# Editing a minibinder against a DUF1840 protein

The target is a DUF1840 domain-containing protein from Alcaligenaceae.

Target sequence: MLVVFHSKAAAEVLMFKEHALPILKAAGKPYTDSMPDRGVITRDQLAQAIAGIENAISANPDSAIPFDNDQNDSKEHPVSQAVSFRRRAWPLLAMLKLSRDEDADVLWEPAPTTW

Starting binder sequence: DETIEELEEAKEFLEAFIRMMKKYIRQYEGSENFKRYIRAFSKNNAIMLEEVYEILEKHEDGTDDEETRRIFRELKELLKEAEELNEEFLKLLQ

Here is the predicted structure of the unmutated complex.
């Protein structure tokens, strides 16, 4: 299932719900195995959400800043999962930071499937 | 079938992505405020396209069914359109 994040401060961010769940858990939502189809990170919650996501990123082995120097082709192990979380979280984290600066809520809902 | 469901989800994503890309290309303003406004969206574009590539790669070896091959071909065409729009979008941000 596809969700879209909205803010007055930033353009929309599309994400698969299964990828959004761990990010929202890091942001402080009380979710475990599932998340609601709709929700909000209120402006009062943004600072905590940002800190939580940044802490979750720092807890991974790639905190040493992966220079994409030219890579290293074959590392699909646990390090790859950590990079995937940081990579997936980055756009939503950017939206949260812009929303904090503009004192705006962040909402999500199912992406439109009907036209 | 789990394979067909995952491919249909990728198709729904690409269709939504293409529509959003077209919207923001039309709304483009050359201002720093607008560039700041679309920063999160711009960062997400490459990540989500990569996730679609991963879905396609995951199922490429298992495409022995005609229905699955048809969906796979549709996804490749949608992905091509999505990449062209993303390239146009990045040129606007320069």
């Amino acid at each position: 299932m596809l969700v879209v994040f909205h803010s007055k401060a930033a353009a929309e961010v599309l994400m698969f719900k299964e990828h959004a769940l761990p990010i929202l858990k890091a942001a402080g939502k009380p979710y475990t195995d599932s998340m609601p189809d709709r929700g909000v990170i209120t402006r009062d919650q943004l600072a905590q959400a940002i800190a939580g996501i940044e802490n979750a990123i720092s807890a991974n082995p790639d905190s040493a800043i992966p220079f994409d120097n030219d890579q290293n082709d074959s590392k699909e192990h646990p390090v790859s999962q950590a990079v995937s979380f940081r990579r997936r979280a980055w756009p939503l984290l950017a939206m949260l930071k812009l929303s904090r600066d503009e004192d705006a809520d962040v909402l999500w809902e199912p992406a439109p499937t009907t036209w | 079938d789990e394979t067909i469901e995952e491919l249909e989800e990728a198709k729904e994503f690409l269709e939504a992505f293409i529509r959003m890309m077209k919207k923001y290309i039309r709304q483009y303003e050359g201002s720093e405020n607008f560039k700041r406004y679309i920063r999160a969206f711009s960062k997400n574009n490459a990540i989500m396209l990569e996730e679609v590539y991963e879905i396609l790669e995951k199922h490429e070896d298992g495409t022995d069914d005609e229905e699955t091959r048809r969906i796979f071909r549709e996804l490749k065409e949608l992905l091509k359109e999505a990449e062209e729009l993303n390239e146009e979008f990045l040129k606007l941000l320069q």

All structures and binding outcomes here are computed, and none is measured.

## Trial 1

How does A16V, in the binder's first helix, affect the thermodynamic favourability of binding?

Prediction: It goes up. Binder Ala16 rests against target Leu14, and valine keeps that contact while also reaching target Leu2. Both leucines lie in strands, and the larger, branched side chain probably fills the space over this hydrophobic surface more fully. This variant becomes the template, the best design so far, on which edits are made and compared.

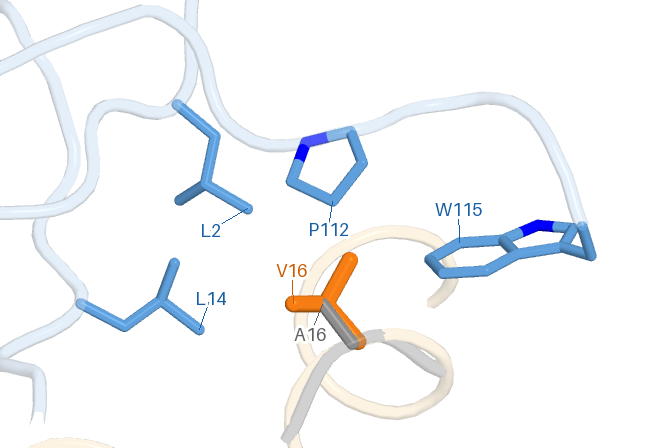
A16V beside target Leu2, Leu14, Pro112 and Trp115, with the old side chain gray, the new one orange and target residues blue. The close-ups each come from a single predicted structure, whose polar contacts are dashed; the discussion ignores those that don't recur across predictions.

## Trial 2

At your best estimate, do E9I in the first helix and Y37I in the second strengthen, weaken or preserve binding?

Prediction: They weaken it greatly, by this estimate. Binder position 9 trades target Met1 for Phe16 and sheds a negative charge near target Glu18. Binder Tyr37 lies along target Ala9, Ala10 and Ala11, with a backbone-to-backbone hydrogen bond to the last, whereas isoleucine only grazes Ala11. The binder shifts, and its Asn44 loses a hydrogen bond to the target's Leu14 backbone. Removing the aromatic ring may unseat the second helix, though either edit could contribute.

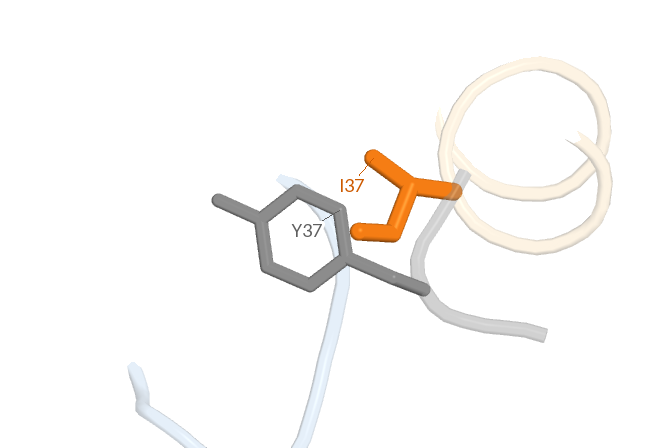
Y37I, with the old binder laid onto the new pose and no target residue near enough to draw.

## Trial 3

Is the variant with E12D and R19Q, both in the first helix, predicted to bind more strongly?

Prediction: No, it appears comparable. Binder position 12 swaps a faint contact with target Thr113 for one with Leu2. Binder Gln19 leans on target Trp115 as arginine does, suggesting that this contact needs no positive charge. Binder Lys43 loses target Trp90, with no evident net cost. Neither edit is kept.

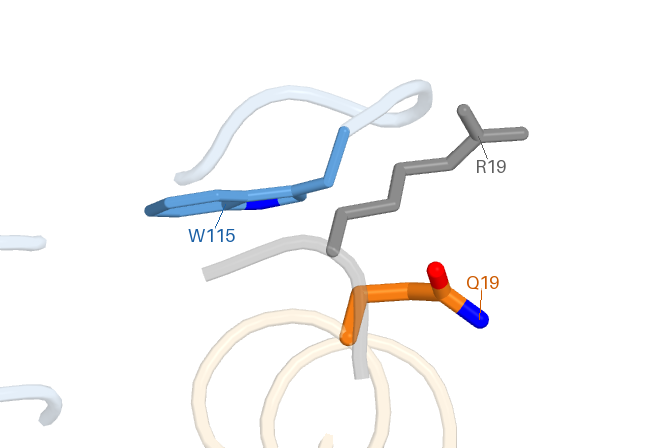
R19Q beside target Trp115.

## Trial 4

What does E54D, in the second helix, do to the favourability of binding?

Prediction: It is essentially unaffected. Neither acid at binder position 54 holds a lasting contact with the target in this pose, so shortening the side chain probably has little to disturb. The template keeps Glu54.

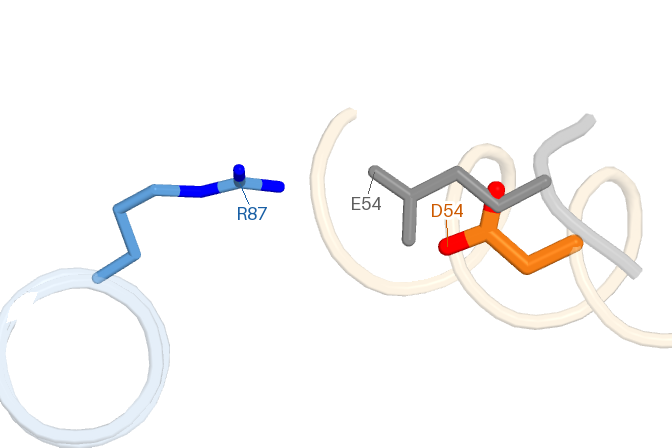
E54D, shown with target Arg87.

## Trial 5

Would you expect E51Q and K58E, both in the second helix, to strengthen, weaken or preserve binding?

Prediction: They weaken it. Binder Glu51 forms a salt bridge with Arg88 on a target helix, while neutral glutamine only brushes that arginine and target His19. Binder position 58 has no stable partner before or after. The binder's Tyr24 and Tyr37 also lose contacts along the target's alanine loop. The missing charge pair is a plausible cause, although the edits are not separated. Both are dropped.

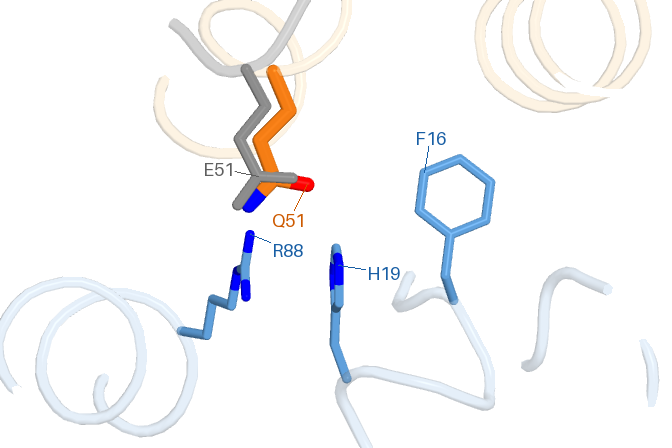
E51Q, shown with target Phe16, His19 and Arg88.

## Trial 6

Is the variant with F13R and M20N, both in the first helix, predicted to bind more strongly?

Prediction: No, it appears to bind far more weakly. In the template, Phe13 covers target Leu14 and Phe16, and binder Met20 lies against target Glu12 and Leu14. The variant cannot be placed reliably on the target, so its contacts are unknown. A charged and a polar side chain are probably poor replacements over a hydrophobic strand, where they would give up water for little return.

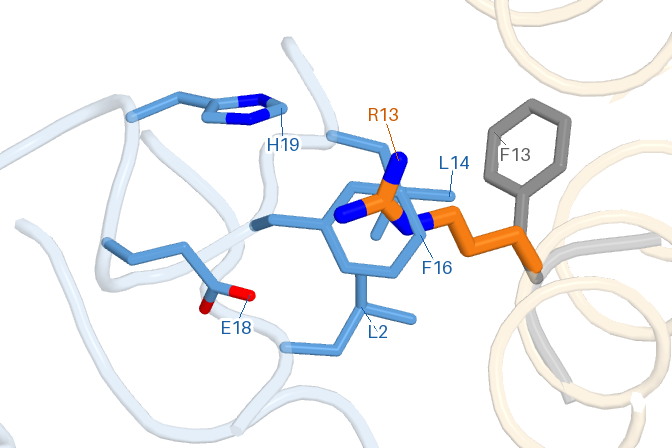
F13R, with the variant laid onto the earlier design's pose beside target Leu2, Leu14, Phe16, Glu18 and His19.

## Trial 7

How is the thermodynamic favourability of binding affected by F13W and K23H in the first helix?

Prediction: It goes down sharply. Binder Trp13 retains target Leu14 and Phe16 and adds Leu2. However, histidine gives up binder Lys23's salt bridge to target Glu12, and binder Arg19 comes away from target Trp115. Those losses, or an awkward fit of the bulkier ring, may be responsible, but the contacts do not settle why the drop is so large.

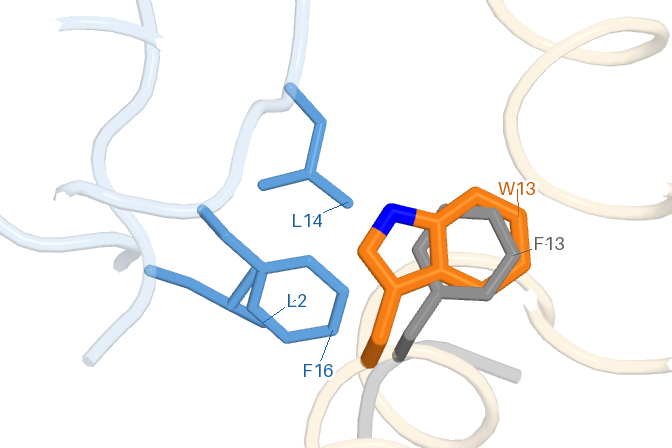
F13W beside target Leu2, Leu14 and Phe16.

## Trial 8

By your estimate, do R19V in the first helix and A40D in the second strengthen, weaken or preserve binding?

Prediction: They weaken it, by this estimate. Binder Val19 only skims target Thr114 and Trp115, where arginine rests firmly on the tryptophan. Binder Ala40 sits against target Pro91, but aspartate manages just a light touch on Ala11. The binder moves, gaining nonpolar contacts along its first helix while losing its Lys23 salt bridge and some hold on the alanine loop. Shorter reach at 19 and a charge facing nonpolar surface at 40 could each hurt.

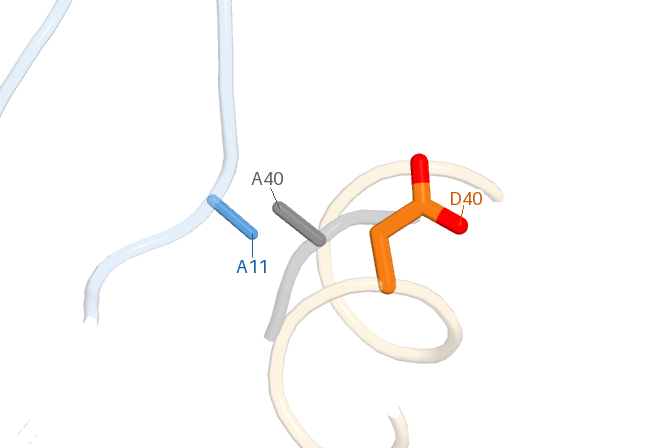
A40D near target Ala11, with the old binder laid onto the new pose.

## Trial 9

Is the E15Y variant, edited in the first helix, predicted to bind more strongly?

Prediction: No, it appears comparable. Binder Glu15 has no persistent target contact, and tyrosine gains none. An aromatic ring presumably offers little without a surface to lie against, and the edit is not kept.

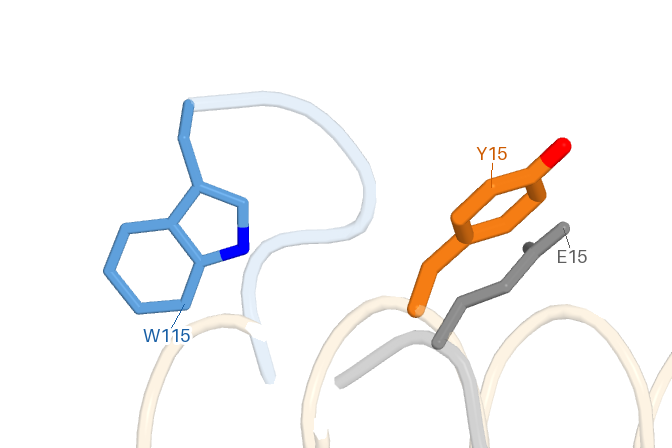
E15Y, shown with target Trp115.

## Trial 10

How does E15T, at the same position, affect the favourability of binding?

Prediction: It stays about the same. Threonine, like glutamate, finds no lasting partner. Binder Glu9 is no longer close to the like charge of target Glu18, but this brings no evident benefit. The template is unchanged.

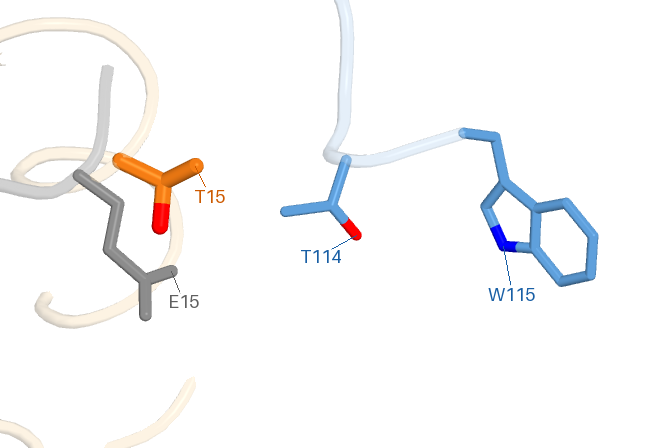
E15T, shown with target Thr114 and Trp115.

## Trial 11

What is your best estimate for E15W: does it strengthen, weaken or preserve binding?

Prediction: It preserves it. Even tryptophan fails to engage the target consistently. With acidic, small polar and aromatic side chains faring alike, binder position 15 seems to lie outside the working interface. Glu15 stays.

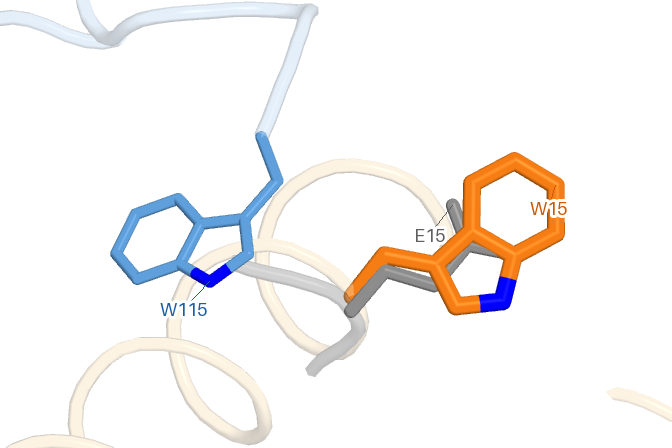
E15W, shown with target Trp115.

## Trial 12

Is the variant with F17Y in the first helix and E51L in the second predicted to bind more strongly?

Prediction: No, it appears to bind much more weakly. Binder Tyr17 meets target Leu14 more fully than phenylalanine does, but binder Leu51 cannot form the salt bridge to target Arg88. In the altered pose, binder Asn45 gains a hydrogen bond to the target's Leu14 backbone, while binder Tyr24 and Tyr37 lose alanine-loop contacts. As in trial 5, this suggests that the charge at 51 matters, though neither trial isolates it.

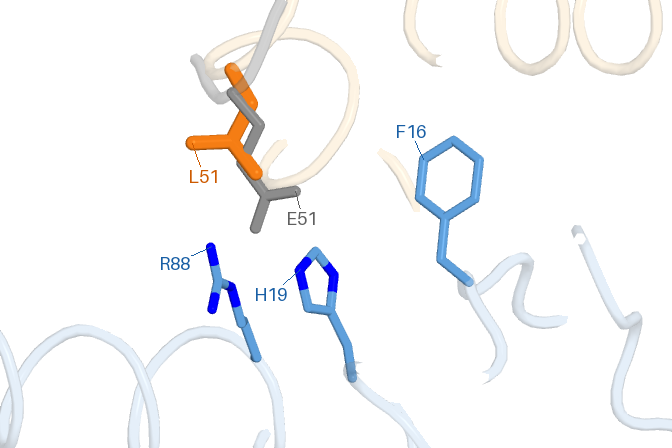
E51L, shown with target Phe16, His19 and Arg88.

## Trial 13

What happens to the thermodynamic favourability of binding with F13S in the first helix?

Prediction: It goes down. Serine contacts target Leu2 and Phe16 but lacks phenylalanine's contact with Leu14. Binder Phe17 and Asn44 now meet that leucine, apparently without making up the difference. This lone edit shows the predicted value of binder Phe13, whose ring probably buries more hydrophobic surface than a small polar side chain can.

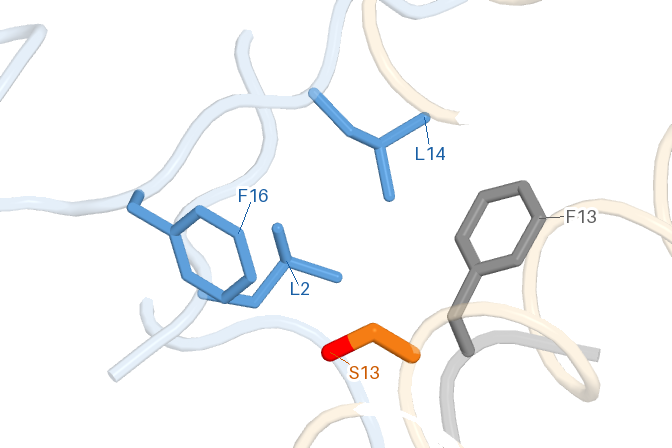
F13S beside target Leu2, Leu14 and Phe16.

## Trial 14

Would you estimate that R19H and Y24I, both in the first helix, strengthen, weaken or preserve binding?

Prediction: They strengthen it, by this estimate. Binder His19 keeps arginine's contact with target Trp115. Binder Tyr24 touches target Ala11 and hydrogen-bonds to target Glu12, including its backbone, and isoleucine gives all of this up.

The binder settles differently, with its Glu9, Glu12 and Val16 now meeting target Phe16, Leu2 and Ala111, respectively. Its Lys23 salt bridge goes, as do its Tyr37 contacts with target Ala9 and Ala10. The new seating may outweigh these losses, but neither edit can be credited alone. Both join A16V in the new template.

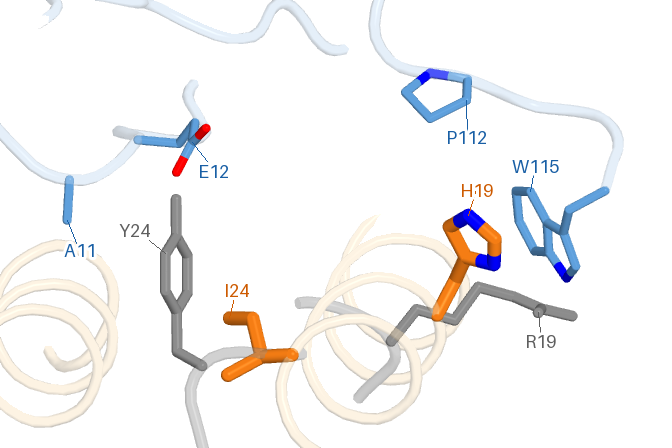
R19H and Y24I, shown with target Ala11, Glu12, Pro112 and Trp115.

## Trial 15

Is the N44S variant, edited in the second helix, predicted to bind more strongly than the new template?

Prediction: No, it appears to bind far more weakly. In this template, Asn44 hydrogen-bonds to the target's Ala11 backbone and sits against target Val13. Serine makes only glancing contact with target Glu12, Val13 and Pro91. Although polar, it is probably too short to reach the same backbone partner.

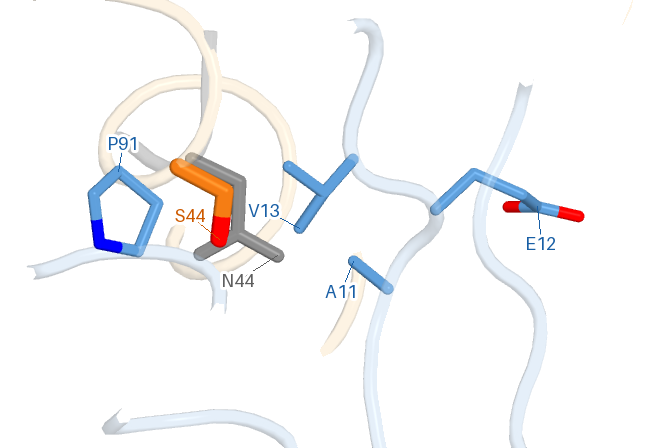
N44S among target Ala11, Glu12, Val13 and Pro91.

## Trial 16

How is the favourability of binding affected by A40P in the second helix?

Prediction: It falls steeply. Binder Ala40 now only grazes target Ala11, whereas proline presses against target Ala10, Ala94, Met95 and Leu98. The binder repositions and gains other contacts, but its Glu12 and Val16 leave target Leu2. Proline lacks the amide hydrogen used in helical hydrogen bonding, so strain and the changed seating may cost more than the added contacts return.

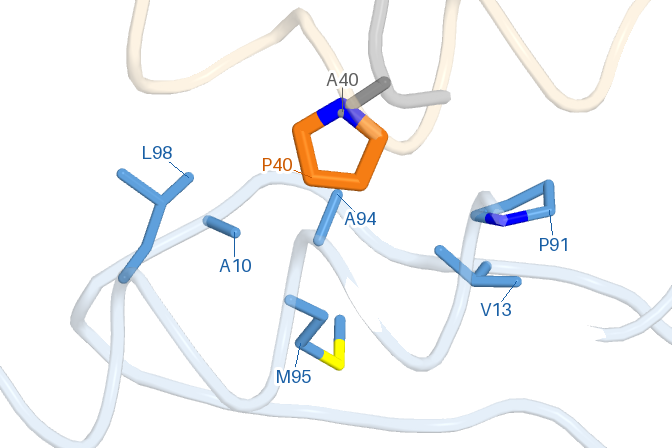
A40P among target Ala10, Val13, Pro91, Ala94, Met95 and Leu98, with the old binder laid onto the new pose.

## Trial 17

At your best estimate, do Y37F and I47V, both in the second helix, strengthen, weaken or preserve binding?

Prediction: They weaken it greatly. In the current template, Tyr37 rests on target Ala11 and hydrogen-bonds to target Glu12. Phenylalanine, lacking the hydroxyl, keeps neither contact. Binder Val47 still meets target Arg87 as isoleucine does. Elsewhere, binder Met20 gains target Val4 and binder Val16 loses target Pro112. The contacts point toward the missing hydroxyl, though I47V may contribute.

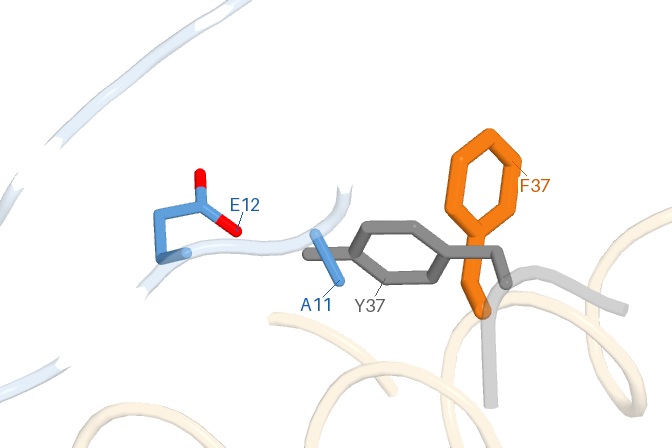
Y37F, shown with target Ala11 and Glu12.

## Trial 18

Is the variant with Y37F and E54A, both in the second helix, predicted to bind more strongly?

Prediction: No, it appears to bind much more weakly. Binder Phe37 again lacks the hydrogen bond to target Glu12 and scarcely reaches Ala11. Binder Glu54, unengaged in trial 4, forms a salt bridge with target Arg87 in this template, and alanine removes it. The binder's own Glu12 also leaves target Leu2. Both Y37F variants fare badly, which strengthens the case for tyrosine without isolating its effect.

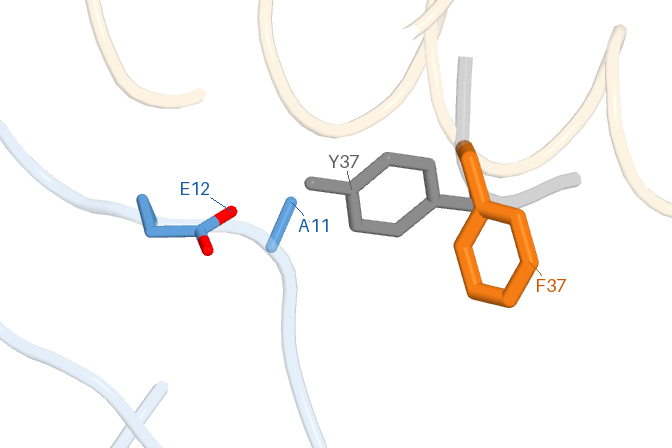
Y37F in this variant, shown with target Ala11 and Glu12.

## The final design

The best design is the template from trial 14, carrying A16V, R19H and Y24I. It is predicted to bind far better than the starting design, and its interface is modelled with confidence.

Final binder sequence: DETIEELEEAKEFLEVFIHMMKKIIRQYEGSENFKRYIRAFSKNNAIMLEEVYEILEKHEDGTDDEETRRIFRELKELLKEAEELNEEFLKLLQ

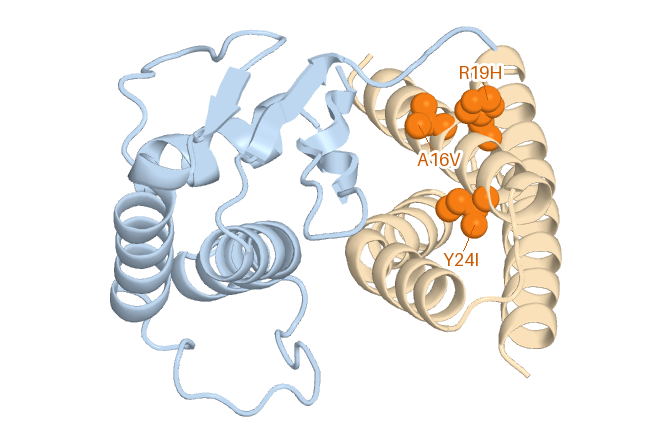
The whole final complex, with the target pale blue, the binder pale orange and side chains that differ from the start as orange spheres.

## What this target wants from a binder

On the binder's first helix, the predictions favour hydrophobic side chains over target Leu2, Leu14 and Phe16. Single edits support phenylalanine over serine at 13 and valine over alanine at 16, while binder Phe17 and Met20 add cover for target Leu14. Histidine, arginine and glutamine at binder position 19 all reach target Trp115. The favoured design pairs His19 with Ile24, and position 15 tolerates every replacement tried.

On the second helix, the predictions favour hydrogen bonds to the target stretch from Ala11 to Leu14, made by binder Tyr37, Asn44 and Asn45. Asn44 has the most direct support. Further along, binder Met48 covers target Met15 and Phe16, and binder Lys43 and Ile47 meet target Trp90 and Arg87, respectively. Acidic side chains appear to suit the target's arginines, with binder Glu50 and Glu54 pairing with Arg87, and Glu51 with Arg88.

The predictions disfavour serine at binder position 13 or 44 and proline at 40. Paired edits also counsel against arginine or tryptophan at 13, asparagine at 20, aspartate at 40, replacing Tyr37, and removing the charge at 51 or 54. Added contacts alone do not ensure better predicted binding, and each position needs a fresh look whenever the pose changes.